# Nanobody mutations against a Limosilactobacillus DUF6877 protein

The target was a DUF6877 domain-containing protein from Limosilactobacillus, possibly a single domain of it.

Target sequence: MKDGTKRLRELMEEYDFPLEAIDDILYRLGLHFLSGGQPTDDYVWMQVRYFENLVKFGKVARKEKVK

Starting nanobody: QVQLQESGGGLVQAGGSLRLSCAASGTDFIILFAGWYRQAPGKERELVASITLFGRTNYADSVKGRFTISRDNAKNTVYLQMNSLKPEDTAVYYCAVFVLDISRGGELLAYWGQGTQVTVSS

Modelled complex:
Amino acid sequence: MKDGTKRLRELMEEYDFPLEAIDDILYRLGLHFLSGGQPTDDYVWMQVRYFENLVKFGKVARKEKVK
Amino acid sequence: QVQLQESGGGLVQAGGSLRLSCAASGTDFIILFAGWYRQAPGKERELVASITLFGRTNYADSVKGRFTISRDNAKNTVYLQMNSLKPEDTAVYYCAVFVLDISRGGELLAYWGQGTQVTVSS
């Protein structure tokens, strides 16, 4: 399994996630990495799947071409 | 590289207050999450307080209502206001941050401070 934070970045660059959802993963990832966690760990990929589900179920919009 | 410098620790009487500061320095970065941890001798390090980029805070039950975490984004500094201090709060307090390092193409990195001693006497 590859670096999950790279996938997370790709999702955040492409979609407008709610600030609450971004804040949730910042908290979770902050605790994970400060505890010695790795970017390849399943826990990081769980956050990726959380964001992918928001996309899959239409909870977020694709970003306009202006960043 | 981000470097953290804690300050504000020391010796204080029970019931007193201290304000810890954690100044983060480095090139182009954003603090996504910051936390204050503490470790007393013979005990595991524990998260005391945390704050996210958008201001969501969390506290350990043992410090709720007494400690307040805050951040000053202009100074890249994180604070812990500690009121109504108890002898049980005696520990080394560590600042830790989870950052977006813009100068490295957006890497997500964690950094720890060296710690500052807080001693609360009866």
């Amino acid at each position: 399994m590859k670096d999950g934070t790279k996938r997370l970045r790709e999702l955040m660059e492409e979609y407008d996630f709610p600030l609450e959802a971004i804040d949730d993963i910042l908290y979770r990832l902050g605790l994970h990495f400060l505890s010695g966690g790795q970017p390849t760990d399943d826990y990081v990929w769980m956050q990726v799947r959380y964001f992918e589900n928001l996309v899959k179920f239409g909870k977020v919009a694709r970003k306009e071409k202006v960043k | 590289q981000v470097q953290l410098q804690e300050s504000g620790g020391g010796l204080v009487q029970a019931g007193g207050s201290l304000r810890l500061s954690c100044a983060a320095s480095g090139t182009d970065f954003i603090i996504l999450f910051a936390g204050w941890y503490r470790q007393a001798p013979g005990k595991e390090r524990e998260l005391v307080a945390s704050i996210t980029l958008f201001g969501r805070t969390n506290y350990a039950d043992s410090v709720k209502g007494r400690f307040t975490i805050s951040r000053d984004n202009a100074k890249n500094t994180v604070y812990l206001q500690m009121n109504s201090l108890k002898p049980e709060d005696t520990a080394v307090y560590y600042c830790a941050v989870f950052v977006l390092d813009i100068s490295r193409g957006g890497e997500l990195l964690a950094y720890w401070g060296q710690g500052t001693q807080v001693t609360v006497s009866s």

The site was helical, with acidic D23 and D24 beside a largely hydrophobic surface that included L19, I22, L26, Y27, L29, G30, L31, F33 and L34. Target T5 and R9 lay nearby. The binder's CDR2 faced the acidic end, CDR1 the middle, and CDR3 and framework residues the far end. Both chains are numbered sequentially, without an antibody scheme. All structures and binding outcomes here were computed, not measured.

## Round 1: T52Y + L108K

T52Y + L108K was predicted to be strongly deleterious. In the starting binder, CDR2 T52 hydrogen-bonded to target D23 and lay against D23 and Y27, while CDR3 L108 touched target T5. The variant could not be placed reliably, so crowding by tyrosine was only one possible cause.

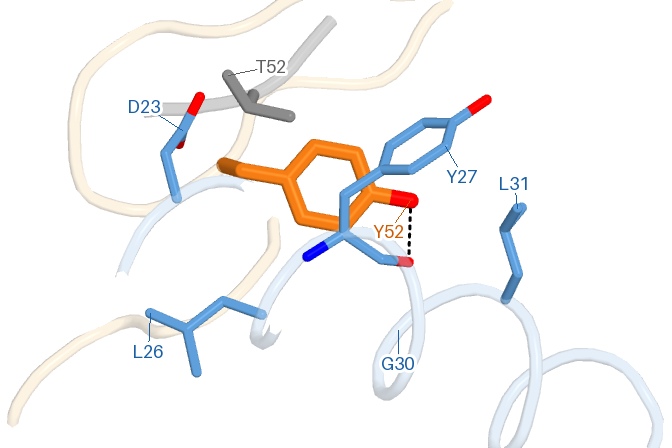
T52Y near target D23, L26 and Y27, with the old side chain gray, the new one orange and target residues blue. These views use one predicted model apiece and draw its polar contacts as dashes; the text goes by what most predictions agree on, which may be fewer bonds.

## Round 2: F33W + Y111M

Predicted affinity was lower with F33W + Y111M. In CDR1, binder F33 had covered target Y27, G30, L31 and L34; tryptophan kept only Y27 and L34. Binder T52 and N58 also lost target Y27, although F98 gained target L26. The larger ring may have fitted poorly over the target glycine. CDR3 position 111 only grazed target L34 either way.

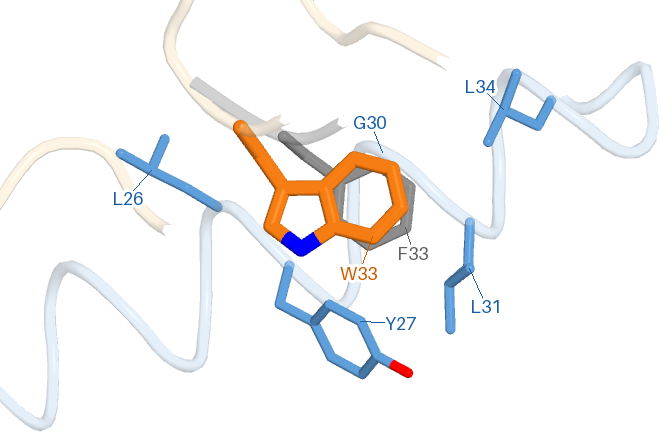
Binder F33W with target Y27, G30, L31 and L34.

## Round 3: F98Y + G106S

The F98Y + G106S variant was expected to be a weaker binder. In CDR3, Y98 retained target L29, G30 and F33, and S106 turned a marginal contact with target R9 into a backbone hydrogen bond. However, binder A110 lost target F33. The tyrosine hydroxyl may have suited this nonpolar patch poorly.

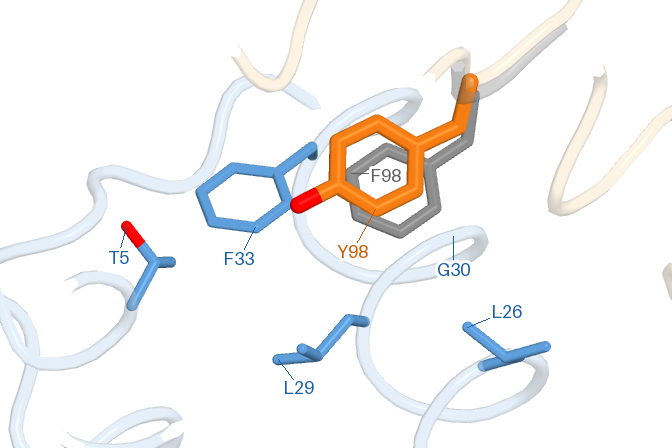
F98Y beside target L29, G30 and F33.

## Round 4: T52W + A110V

T52W + A110V gave much lower predicted affinity. Binder T52 had met target D23 and Y27, and CDR3 A110 had rested on target F33. No dependable complex emerged. Both mutations added bulk at existing contacts, and tryptophan removed the threonine hydroxyl, so either could have disturbed the fit.

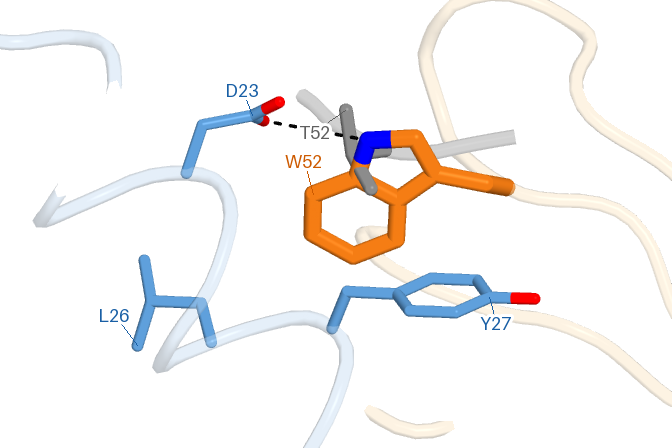
T52W with target D23, L26 and Y27.

## Round 5: F54Y + L100S

F54Y + L100S was predicted to be beneficial, and the variant replaced the starting design as the running best. In CDR2, Y54 kept the phenylalanine's contacts with target L19, I22 and D23 and added L26. CDR3 position 100 had no consistent target contact before or after. Broader packing by tyrosine was a plausible explanation, but an indirect effect of L100S could not be excluded.

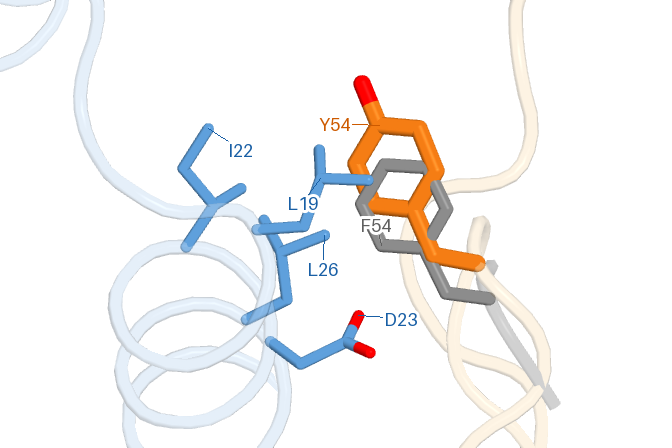
F54Y among target L19, I22, D23 and L26.

## Round 6: Y54W + Y111P

Y54W + Y111P was predicted to be very harmful. Binder Y54 had spanned target L19, I22, D23 and L26, whereas Y111 scarcely reached target L34. The variant's binding geometry was uncertain. Tryptophan may have been too large, or proline may have distorted the base of CDR3.

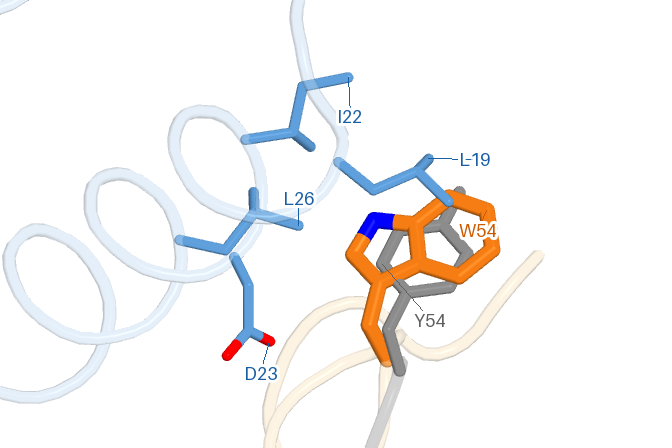
Y54W with target L19, I22, D23 and L26.

## Round 7: S50Y + T52N

With S50Y + T52N, predicted affinity was far lower. In the running best, CDR2 S50 brushed target Y27, while T52 hydrogen-bonded to target D23 and lay against L26 and Y27. New contacts could not be assigned reliably. Tyrosine may have lacked room, and asparagine, though polar, lacks threonine's methyl group for packing.

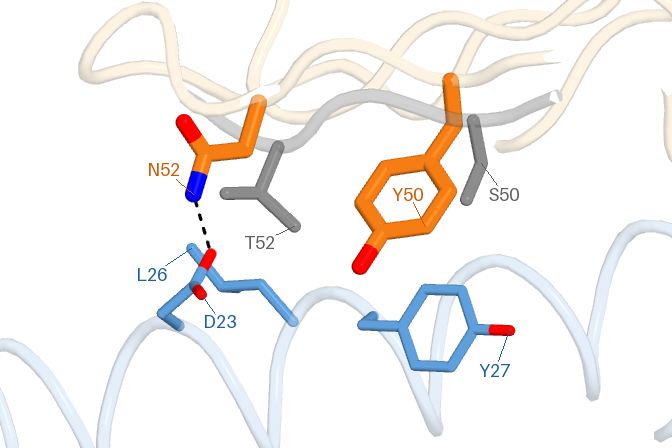
S50Y + T52N near target D23, L26 and Y27.

## Round 8: F33S + Y54H

F33S + Y54H was predicted to be deleterious. Binder position 33 exchanged its packing across target Y27, G30, L31 and L34 for a hydrogen bond to the L26 backbone. H54 kept target L19, I22 and D23 and added hydrogen bonding to D23, but lost L26. Binder S50, T52 and L53 gained packing with target Y27, D23 and L26, respectively. These gains apparently did not offset the lost hydrophobic coverage.

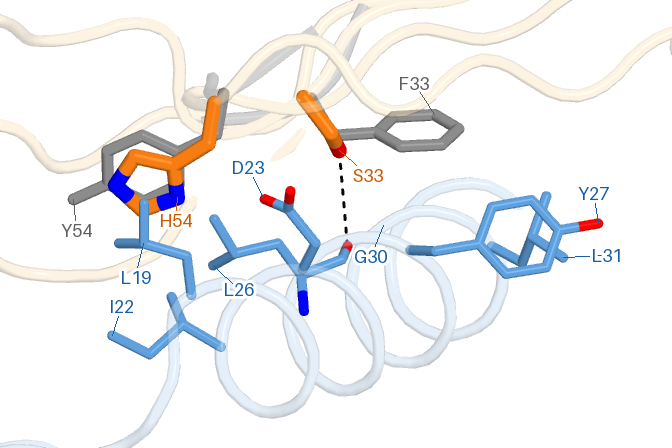
Binder F33S + Y54H with target L19, I22, D23, L26 and Y27.

## Round 9: F33G + T52D

A much weaker binder was expected from F33G + T52D. Glycine removed the ring that had covered target Y27, G30, L31 and L34, and aspartate replaced a hydrogen-bond partner of target D23 with a like charge. Lost packing and repulsion were both plausible, but there was no trustworthy complex to confirm them.

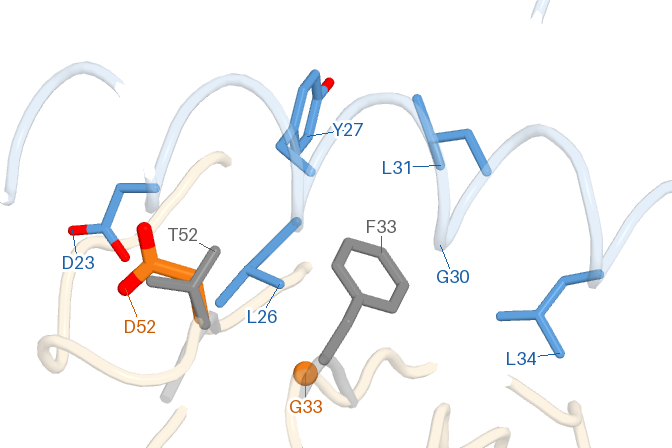
Binder F33G + T52D overlaid on the earlier design's pose, with target D23, Y27, G30 and L34.

## Round 10: Y54N + F98L

Predicted affinity was much higher with Y54N + F98L, and both mutations entered the running best. N54 gave up target L19, I22 and L26 but stayed against D23 and hydrogen-bonded to it. L98 met target L29, G30 and F33, as phenylalanine had. Binder T52 gained packing with target D23 and lost Y27. Leucine may have fitted the helix better, or the amide may have suited the acidic residue; neither mutation was tested alone.

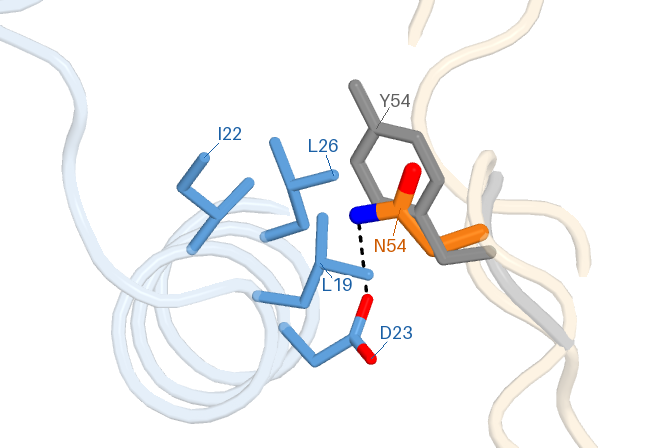
Y54N with target L19, I22, D23 and L26.

## Round 11: L98M + G105N

L98M + G105N was predicted to be neutral and was not carried forward. M98 preserved the contacts with target L29, G30 and F33, and CDR3 position 105 remained at the fringe of target R9. This suggested that position 98 accepted either aliphatic side chain.

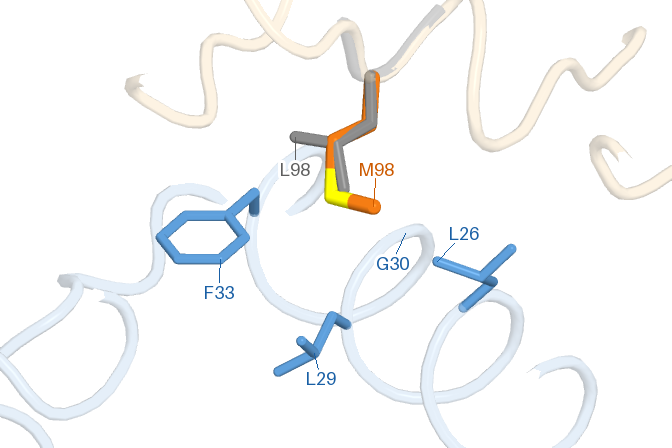
L98M beside target L26, L29, G30 and F33.

## Round 12: L53G + A96Y

L53G + A96Y was predicted to be highly deleterious. CDR2 L53 had only skimmed target L26, while A96, at the start of CDR3, sat against target L34. The variant had no well-defined placement. Tyrosine may have crowded target L34, or glycine may have loosened CDR2.

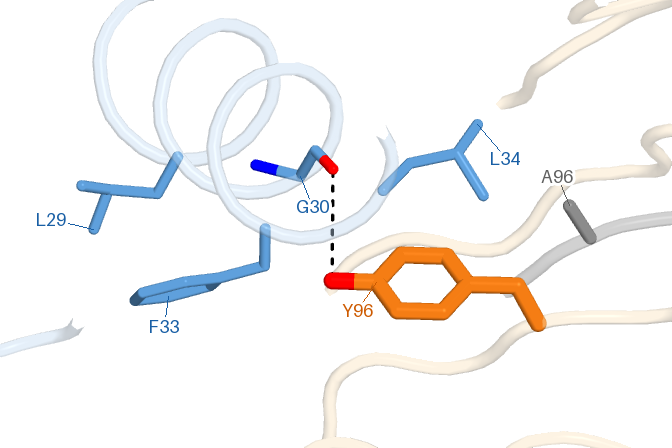
A96Y near target L29, G30, F33 and L34.

## Round 13: F33Y + L53D

The F33Y + L53D variant was expected to be a far weaker binder. Binder F33 had covered target Y27, G30 and L34, with L53 at the edge of target L26. The modelled complex was too uncertain to interpret, although both mutations brought polar groups toward a hydrophobic surface, where shedding water could be costly.

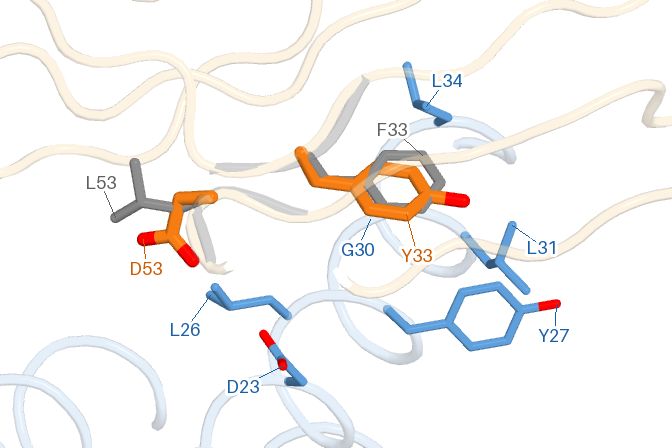
Binder F33Y + L53D overlaid on the earlier design's pose, with target L26, Y27, G30 and L34.

## Round 14: L32E + S50A

L32E + S50A lowered predicted affinity sharply. CDR1 position 32 still contacted target L26, and A50 packed against target Y27, which serine had only brushed. Binder T52 regained target Y27, and G105 formed a backbone hydrogen bond to target R9. The contacts did not explain the decline; placing a carboxylate against leucine was a possible cause.

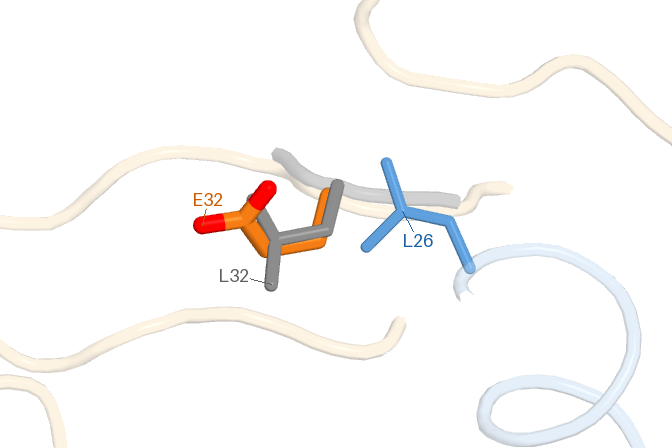
L32E beside target L26.

## Round 15: L32F + Y111V

L32F + Y111V was predicted to be harmful. F32 retained target L26, and V111, like tyrosine, hardly reached target L34. Binder T52 traded packing with target D23 for Y27, and G105 gained a backbone hydrogen bond to target R9. The bulkier ring may have shifted the fit, but the contacts offered no clear cause.

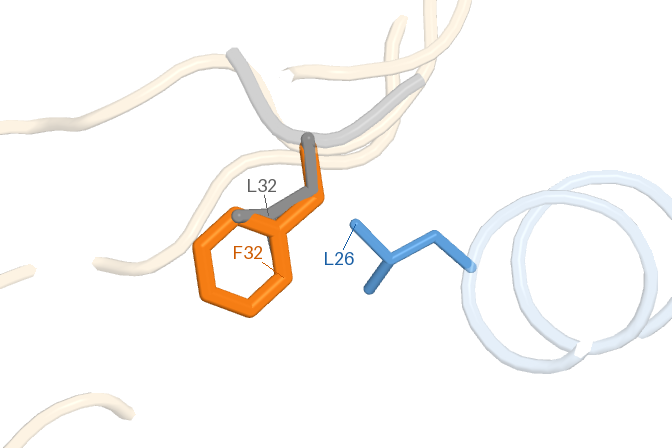
L32F beside target L26.

## Round 16: N54Y + L108F

N54Y + L108F was expected to give a stronger binder and was carried forward. Y54 recovered target L19 and I22 while staying against D23, with a backbone hydrogen bond replacing the asparagine's bond. F108 extended the leucine's contact with target T5 to R9 and L29. Binder T52 regained target Y27, and L53 gained packing with target L26 and a backbone hydrogen bond to D23. Either ring, or both, may have helped by widening the covered surface.

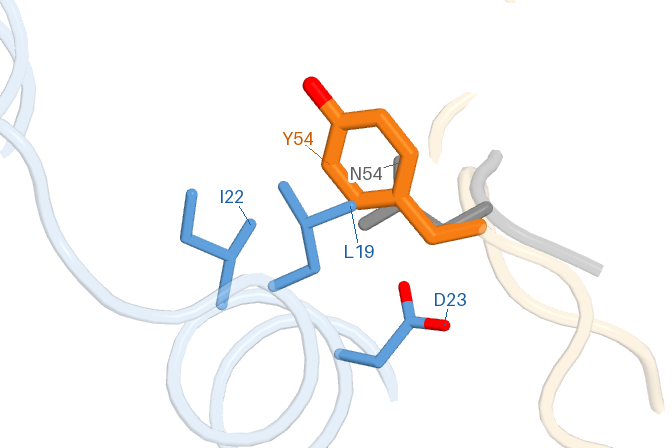
N54Y with target L19, I22 and D23.

## F54Y + F98L + L100S + L108F

The round 16 design was the best overall, with a confidently modelled interface and much higher predicted affinity than the start.

Final nanobody: QVQLQESGGGLVQAGGSLRLSCAASGTDFIILFAGWYRQAPGKERELVASITLYGRTNYADSVKGRFTISRDNAKNTVYLQMNSLKPEDTAVYYCAVLVSDISRGGEFLAYWGQGTQVTVSS

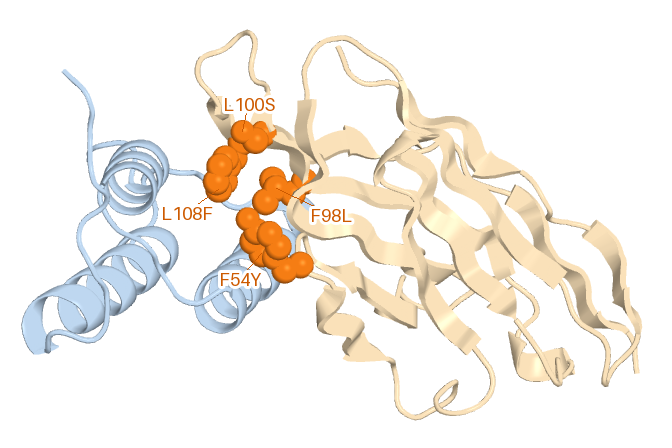
The whole final complex, with the target pale blue, the binder pale orange and side chains that differ from the start as orange spheres.

## What the predictions favored

Because mutations came in pairs, preferences at single positions remained inferences. At the hydrophobic center, the predictions favored binder L32 against target L26, binder F33 across target Y27, G30, L31 and L34, and leucine or methionine at binder position 98 against target L29, G30 and F33. The binder's small A96 and A110, with framework Y37 and W112, surrounded target L34.

At the acidic end, they favored compact T52 and the CDR2 backbone hydrogen-bonding to target D23, with the unmutated binder R56 forming a salt bridge to target D24. At the edges, binder Y54 and F108 together were preferred, although asparagine at 54 also appeared in a much improved design.

The predictions disfavored variants that replaced binder L32, F33 or T52, put acidic residues at 32, 52 or 53, or enlarged 50, 96 or 110, as well as the Y54W + Y111P pair. Extra hydrogen bonds did not rescue variants that altered binder L32 or F33.